Designing a Minibinder for a Trafficking Protein Particle Complex Subunit

The site on this eukaryotic trafficking protein particle complex subunit posed a problem of mixed chemistry. Aromatic and aliphatic side chains lay beside a cluster of acidic ones, so a binder had to cover a greasy surface while accommodating nearby charges. The starting design was a 63-residue minibinder that met the site with two helices. All structures and binding effects described here were predicted by computation, not measured.

Target sequence: MPGTFYFVIVGTKDNPIYEAEFTPQINELNEGSPMKEDQKHLSQFIIHTALDVVDELMWCYKESYLKVVDKFNEWYISAYVTANGMRFMLLHDTTNPEGIKNFFSEVHELYIKVLLNPFYEINSPITSKAFDNKVQQLRRKYLI

Starting binder sequence: NDEEDEEIAEIAILLLELLKKQKKRAKRKKSGKSIKRYKEFKKFVKKFLKKNEKKIIKVLKKQ

This is the structural model for those sequences.
Amino acid sequence: MPGTFYFVIVGTKDNPIYEAEFTPQINELNEGSPMKEDQKHLSQFIIHTALDVVDELMWCYKESYLKVVDKFNEWYISAYVTANGMRFMLLHDTTNPEGIKNFFSEVHELYIKVLLNPFYEINSPITSKAFDNKVQQLRRKYLI
Amino acid sequence: NDEEDEEIAEIAILLLELLKKQKKRAKRKKSGKSIKRYKEFKKFVKKFLKKNEKKIIKVLKKQ
């Protein structure tokens, strides 16, 4: 189903701060389709089911990068946690742990830059096109 | 069309599988967040199945 990546930054209220679907051409052609919306909802719930595991690991694991925390059918969920409790969640069907680690680390750096903006309120959506463009560049660089 | 109906039925099956997994996990953990996550997901799945019931039945009867 997803020959794709789906990335979410989840705030401390289980709210999505940023979402990106990383599929080649099909996403743009199918954007707004009822079938595409339903597949997106499935991906969102797969990630949210994995949050129970991430929340448990956050208390006993020292590293930000939690690696693969959950699996559903052929899909893996990898996670990365920031000091302020943001959970970076990636749904993927590939085995590329070094690429995923690098992707999370560099997205974390971008997120820190968002926090340095004094007008940004924590847990608010990140709607910046510049942020989205940079995340897409990182996806193309690391999530092959 | 038939391709869309088959995709909807496939998604419905996957949502039910995931709901079963989350129910089991919520029952084991018994945390407020885990229970809330399960209840919200269950509500969505019920709505999805009700909305698409005829399409799902149509696809499953052909199999």

Each variant was made from the best design so far and compared with it. Mutations always refer to the binder.

1. The first variant had arginine in place of Phe41, a second-helix residue that rested against the target's Phe45. It was predicted to bind more weakly and was set aside. Arginine still touched Phe45 and reached target His48, but the binder's Leu18 and Gln22 lost contacts with target Thr49. A charged group probably suited this aromatic patch less well.

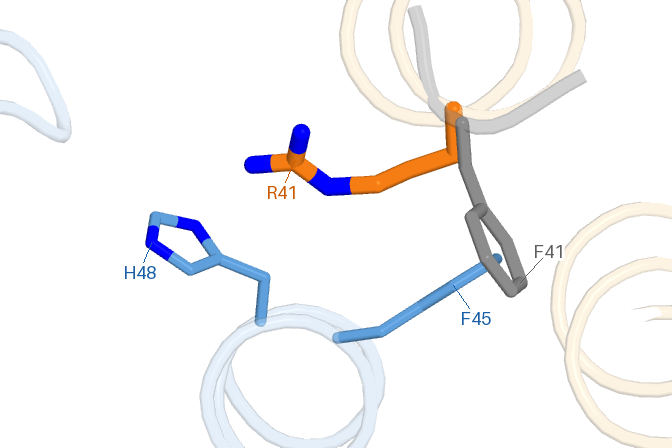
Arginine in place of Phe41 beside target Phe45 and His48, with the old side chain gray, the new one orange and target residues blue. Here and below, any dashes link polar atoms that lie close in one sampled model; the text follows the consensus of the predictions, so the two can differ.

2. Two mutations came together in the first helix: histidine in place of Glu17 and glutamine in place of Leu18. Glu17 had touched target Phe72 and hydrogen-bonded to Asn73, while Leu18 lay among Phe45, Ile46, Thr49 and Phe72. The predicted loss was large, and no reliable complex emerged. A polar amide in that hydrophobic hollow was a plausible cause, though histidine could have contributed.

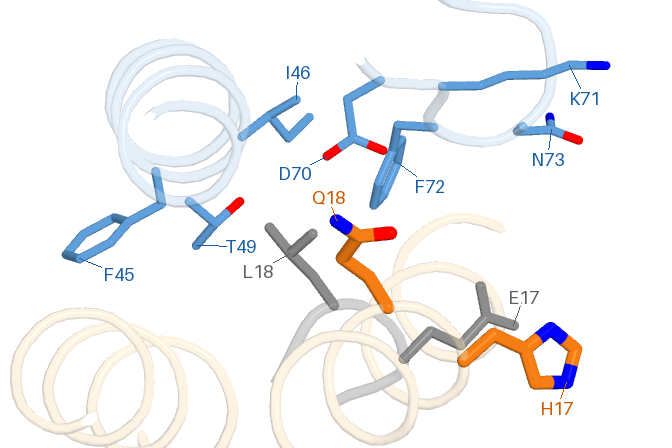
Histidine at 17 and glutamine at 18, with target Phe45, Ile46, Thr49, Phe72 and Asn73.

3. This variant carried serine in place of Gln22, which hydrogen-bonded to target Thr49, and arginine in place of Lys51, which had no consistent target contact. Computed binding went up, and both mutations were kept. Serine only grazed Thr49, while arginine formed a salt bridge with target Asp38. The new ion pair may have outweighed the lost hydrogen bond, but neither mutation was tested alone.

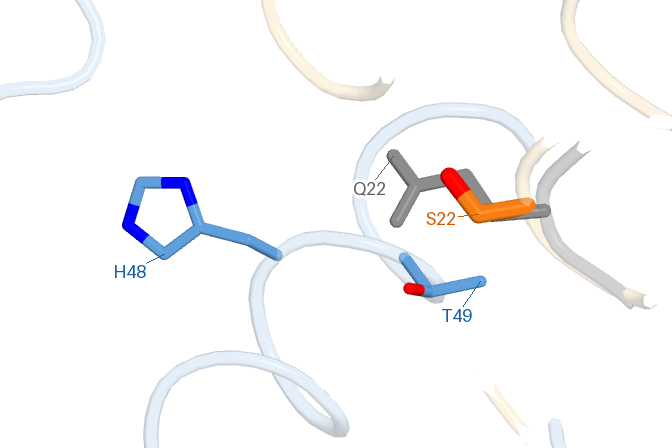
Serine in place of Gln22, near target His48 and Thr49.

4. Phenylalanine was put in place of Lys29, a first-helix residue that lay against target Asp52 and Glu56 and hydrogen-bonded to the Asp52 backbone. The variant was predicted to bind more tightly and became the best design so far. The ring touched the same residues without the hydrogen bond, and the binder's Arg25 gained contact with Asp52. Even beside acids, a broad, rigid side chain apparently packed better than a flexible cation.

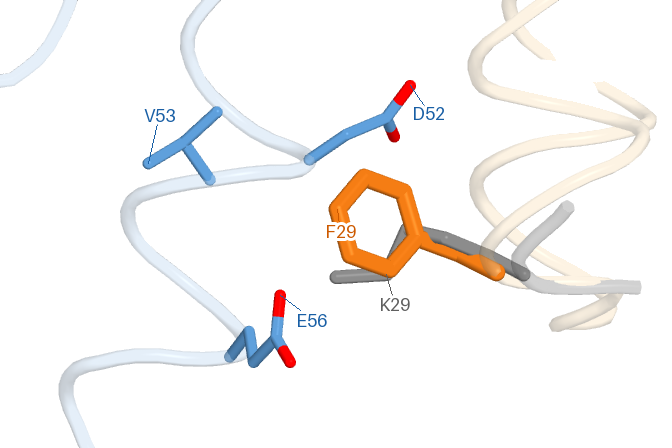
Phenylalanine in place of Lys29, with target Asp52, Val53 and Glu56.

5. In the second helix, valine stood in place of Phe48, which leaned on target Asp38. The predicted effect was negative, so phenylalanine stayed. Valine still reached Asp38, and the contacts gave no clear explanation, although the smaller side chain may have covered less surface.

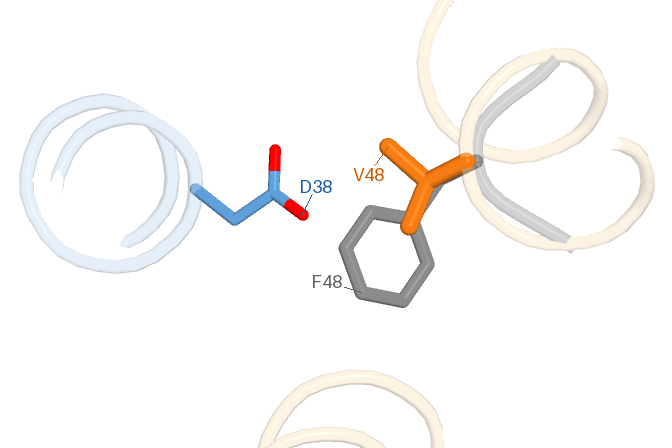
Valine in place of Phe48 near target Asp38, with the old binder laid onto the new pose.

6. Isoleucine in place of Leu18 was combined with asparagine in place of Phe41. Both original residues touched target Phe45, and Leu18 also met Ile46, Thr49 and Phe72. Computed binding fell sharply. Isoleucine retained leucine's partners, and asparagine added hydrogen bonds to target His48 and Thr49. Those bonds evidently could not offset the cost of a reshaped residue 18, a more polar residue 41, or both.

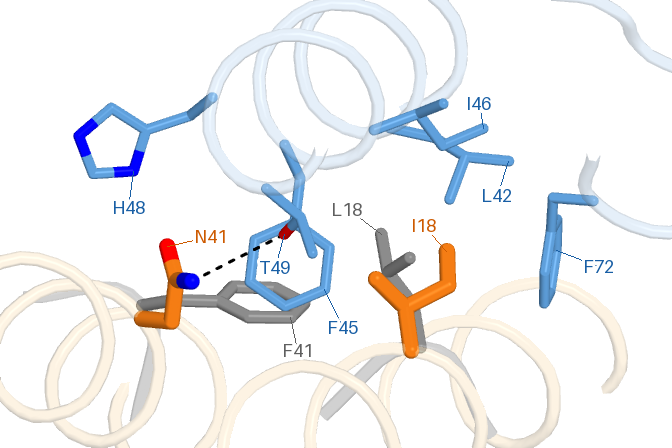
Isoleucine at 18 and asparagine at 41, with target Phe45, Ile46, His48, Thr49 and Phe72.

7. The same positions, both facing target Phe45, received lysine in place of Leu18 and tyrosine in place of Phe41. The pair was expected to hurt severely, and the binder could not be placed with confidence. Burying a charge among nonpolar groups seemed the likelier problem, but tyrosine's share was unknown.

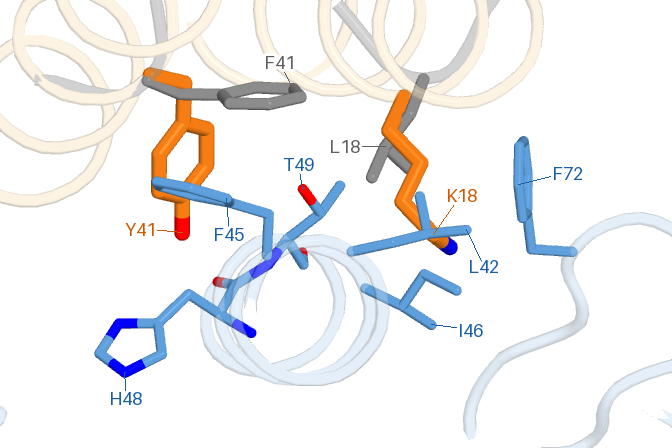
Lysine at 18 and tyrosine at 41, laid onto the earlier design's pose near target Phe45, Ile46, Thr49 and Phe72.

8. Tryptophan was tried in place of Arg25. This first-helix arginine touched target Asp52 and Val53, formed a salt bridge with Asp70 and hydrogen-bonded to the Thr49 backbone. The result was a predicted loss. Tryptophan preserved the packing on Asp52 and Val53 but neither polar interaction, suggesting that bulk alone was insufficient here.

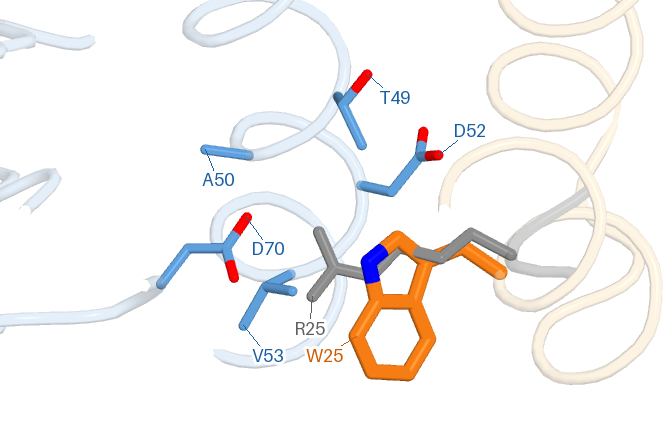
Tryptophan in place of Arg25, with target Thr49, Asp52, Val53 and Asp70.

9. The sole mutation here was isoleucine in place of Leu18, the residue nestled among target Phe45, Ile46, Thr49 and Phe72. The variant was predicted to bind far more weakly. All those contacts persisted, so they did not explain the drop. Isoleucine branches closer to the backbone and may have fitted the hollow poorly. This mutation alone could have accounted for the loss in variant 6.

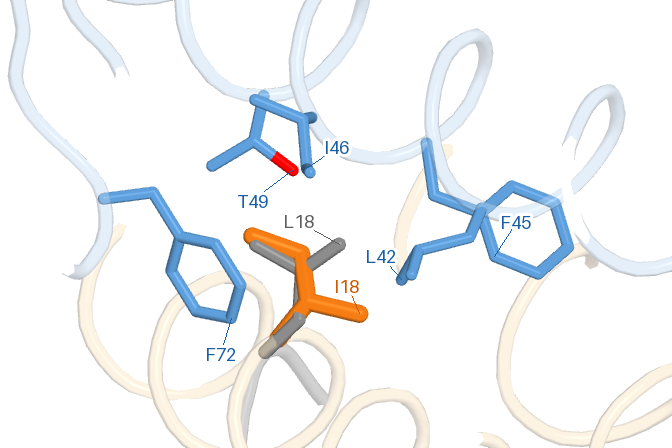
Isoleucine in place of Leu18, among target Leu42, Phe45, Ile46, Thr49 and Phe72.

10. The second helix received lysine in place of Arg37 and isoleucine in place of Phe48. Arg37 formed salt bridges with target Asp14, Asp52 and Asp55, touched Leu51 and lay near the like-charged Arg87; Phe48 rested on Asp38. A large predicted loss followed, leaving no dependable pose. Lysine keeps the charge but lacks the broad guanidinium group that can engage several carboxylates. Removing the ring at 48, already unfavorable in variant 5, probably added to the cost.

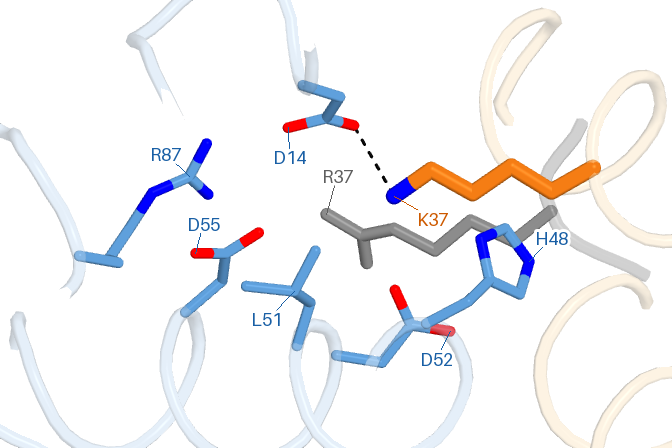
Lysine in place of Arg37, with target Asp14, Leu51, Asp52, Asp55 and Arg87.

11. Phenylalanine in place of Leu14 accompanied leucine in place of Ser22. Leu14 sat against target Leu42, Phe72 and Trp75, whereas Ser22 just brushed Thr49. Computed binding went down steeply, and the complex became uncertain. Both replacements were larger, so either might have crowded the first helix away from the target.

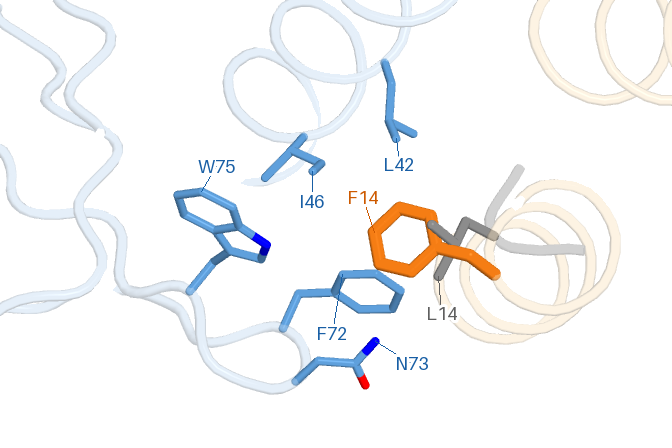
Phenylalanine in place of Leu14, with target Leu42, Phe72 and Trp75.

12. This variant had phenylalanine in place of Leu18, in the hollow by target Phe45 and Phe72, and proline in place of Phe29, which covered Asp52 and Glu56. The predicted effect was strongly negative, with no trustworthy binding mode. The ring may have overfilled the hollow, and proline, lacking a backbone amide hydrogen, may have distorted the helix.

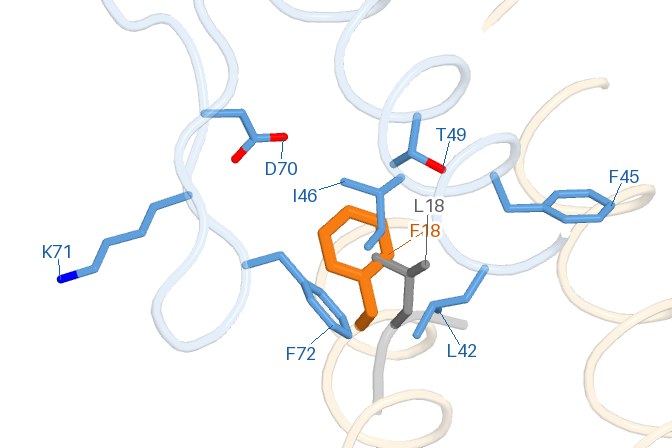
Phenylalanine in place of Leu18, with target Phe45, Ile46, Thr49 and Phe72.

13. Phenylalanine was introduced in place of Ile11, which touched target Asp38, together with asparagine in place of Arg37, the partner of Asp14, Asp52 and Asp55. Much weaker binding was predicted. The ring spread across target Met35, Asp38, Gln39 and Leu42, but asparagine only skimmed Phe45, His48 and Thr49. Losing arginine's salt bridges was the likely main cost, although it was not isolated.

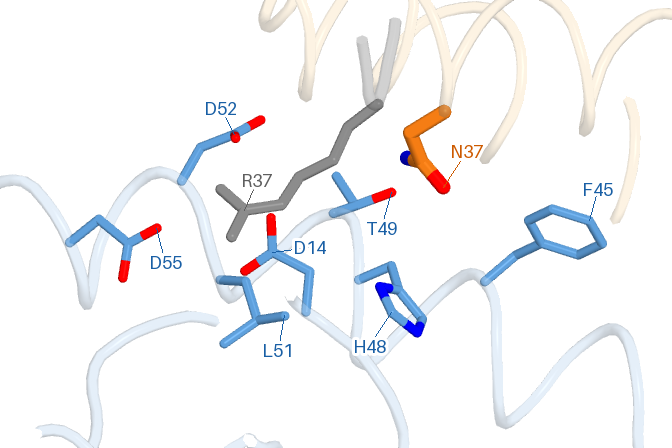
Asparagine in place of Arg37, with target Asp14, Phe45, His48, Thr49, Asp52 and Asp55.

14. Lysine returned in place of Phe29, beside target Asp52 and Glu56, and leucine went in place of Lys33. That second-helix lysine hydrogen-bonded to the target's Thr12 backbone and paired with Asp14, near Arg87. The changes were expected to hurt greatly, and no convincing pose remained. Earlier designs had been modelled in place with Lys29, so the loss of Lys33's polar contacts probably compounded the reversal of variant 4.

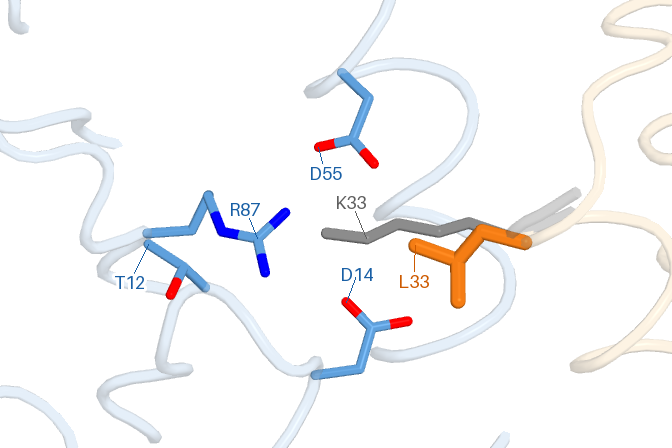
Leucine in place of Lys33, laid onto the earlier design's pose near target Thr12, Asp14, Asp55 and Arg87.

15. The first helix took tryptophan in place of Ile11, next to target Asp38, and valine in place of Leu18, between Phe45, Ile46, Thr49 and Phe72. The predicted loss was large. Tryptophan added contacts with target Met35, Gln39 and Leu42. Valine gained Leu42 but lost Ile46 and Thr49, while the binder's Leu14 and Glu17 slipped off Phe72. An underfilled hollow, a bulky residue 11 or both may have shifted the helix.

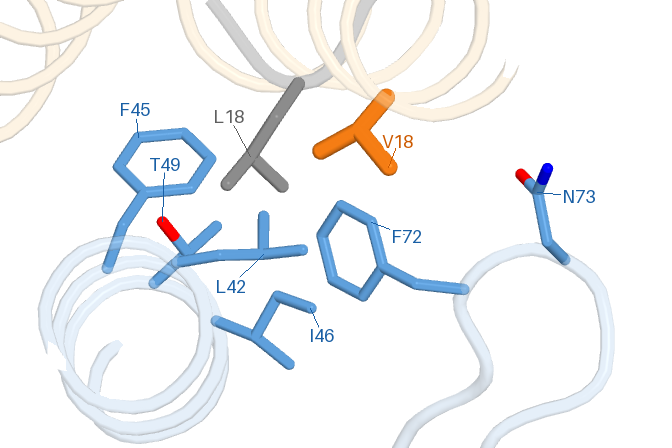
Valine in place of Leu18, with target Leu42, Phe45, Ile46, Thr49 and Phe72.

16. A charge was reversed with glutamate in place of Lys21, which touched target Thr49, formed a salt bridge with Asp70 and hydrogen-bonded to the Lys71 backbone. Computed binding was essentially unchanged, and lysine was retained. Glutamate made only glancing contact with Thr49, against which the binder's Arg25 now packed. Lysine's polar bonds apparently contributed little overall, perhaps because water competed for them.

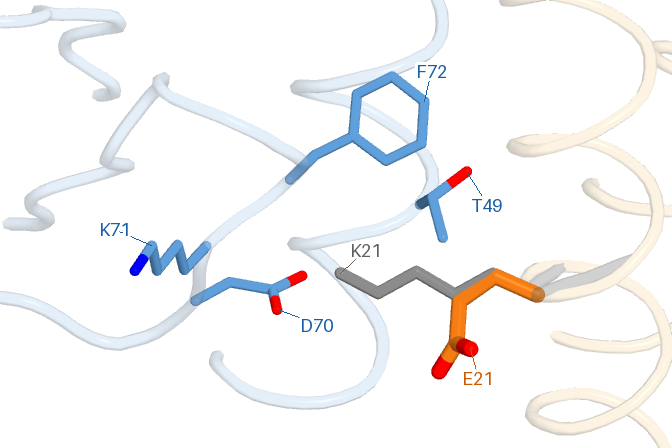
Glutamate in place of Lys21, with target Thr49, Asp70 and Lys71.

17. Near the binder's amino terminus, valine was put in place of Glu7, which formed a salt bridge with target Lys36. The predicted effect was neutral, and the mutation was not adopted. Valine packed against target Met35 instead, seemingly an even trade at the edge of the interface.

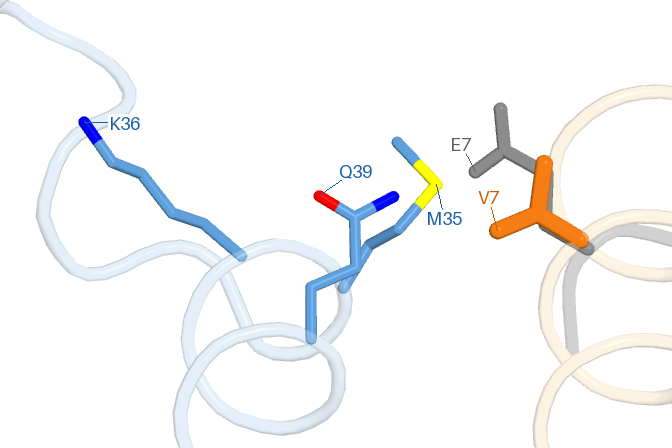
Valine in place of Glu7, with target Met35, Lys36 and Gln39.

18. Tyrosine in place of Arg25 was paired with leucine in place of Phe41. Arg25 bonded to target Asp70 and the Thr49 backbone and touched Asp52 and Val53; Phe41 rested on Phe45. There was a predicted gain, and both mutations were kept. Tyrosine packed against Thr49, Asp52, Val53 and Asp70 and, unlike tryptophan in variant 8, hydrogen-bonded to Asp70. Leucine maintained a nonpolar contact with Phe45. A ring with a polar tip plausibly suited position 25, but the credit could not be divided.

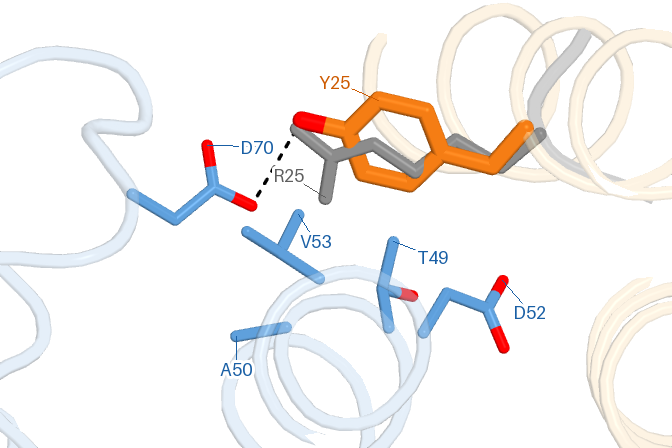
Tyrosine in place of Arg25, with target Thr49, Asp52, Val53 and Asp70.

Variant 18 was the best design overall, carrying Ser22, Tyr25, Phe29, Leu41 and Arg51. It was predicted to bind far more tightly than the starting design, and its interface was modelled with confidence.

Final binder sequence: NDEEDEEIAEIAILLLELLKKSKKYAKRFKSGKSIKRYKELKKFVKKFLKRNEKKIIKVLKKQ

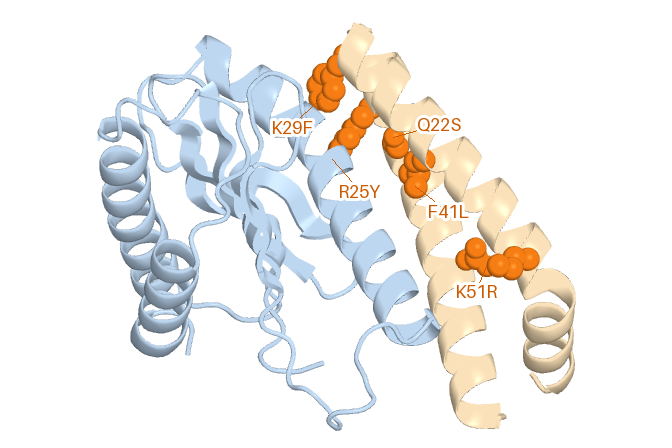
The final complex, with the target pale blue, the binder pale orange and side chains that differ from the start as orange spheres.

The predictions favored a closely fitted hydrophobic center. The clearest preference was for leucine at binder position 18, among target Phe45, Ile46, Thr49 and Phe72, where even isoleucine brought a large predicted loss. Leu14 and a nonpolar residue at 41 flanked it. At the target's acidic cluster of Asp14, Asp52 and Asp55, the predictions favored keeping the binder's Arg37 and Lys33, though these were changed only alongside other mutations.

Elsewhere, the favored binder had phenylalanine at 29, over target Asp52 and Glu56, and at 48, against Asp38. Tyr25 and Arg51 supplied polar partners for target Asp70 and Asp38, respectively, each as part of a favorable pair of mutations. Positions 7 and 21 tolerated the replacements tried. The predictions argued against reshaping residue 18, bringing charge against target Phase-neutral nonpolar groups such as the Phe45 ring, and giving up the salt bridges to the acidic cluster, even when new contacts appeared elsewhere.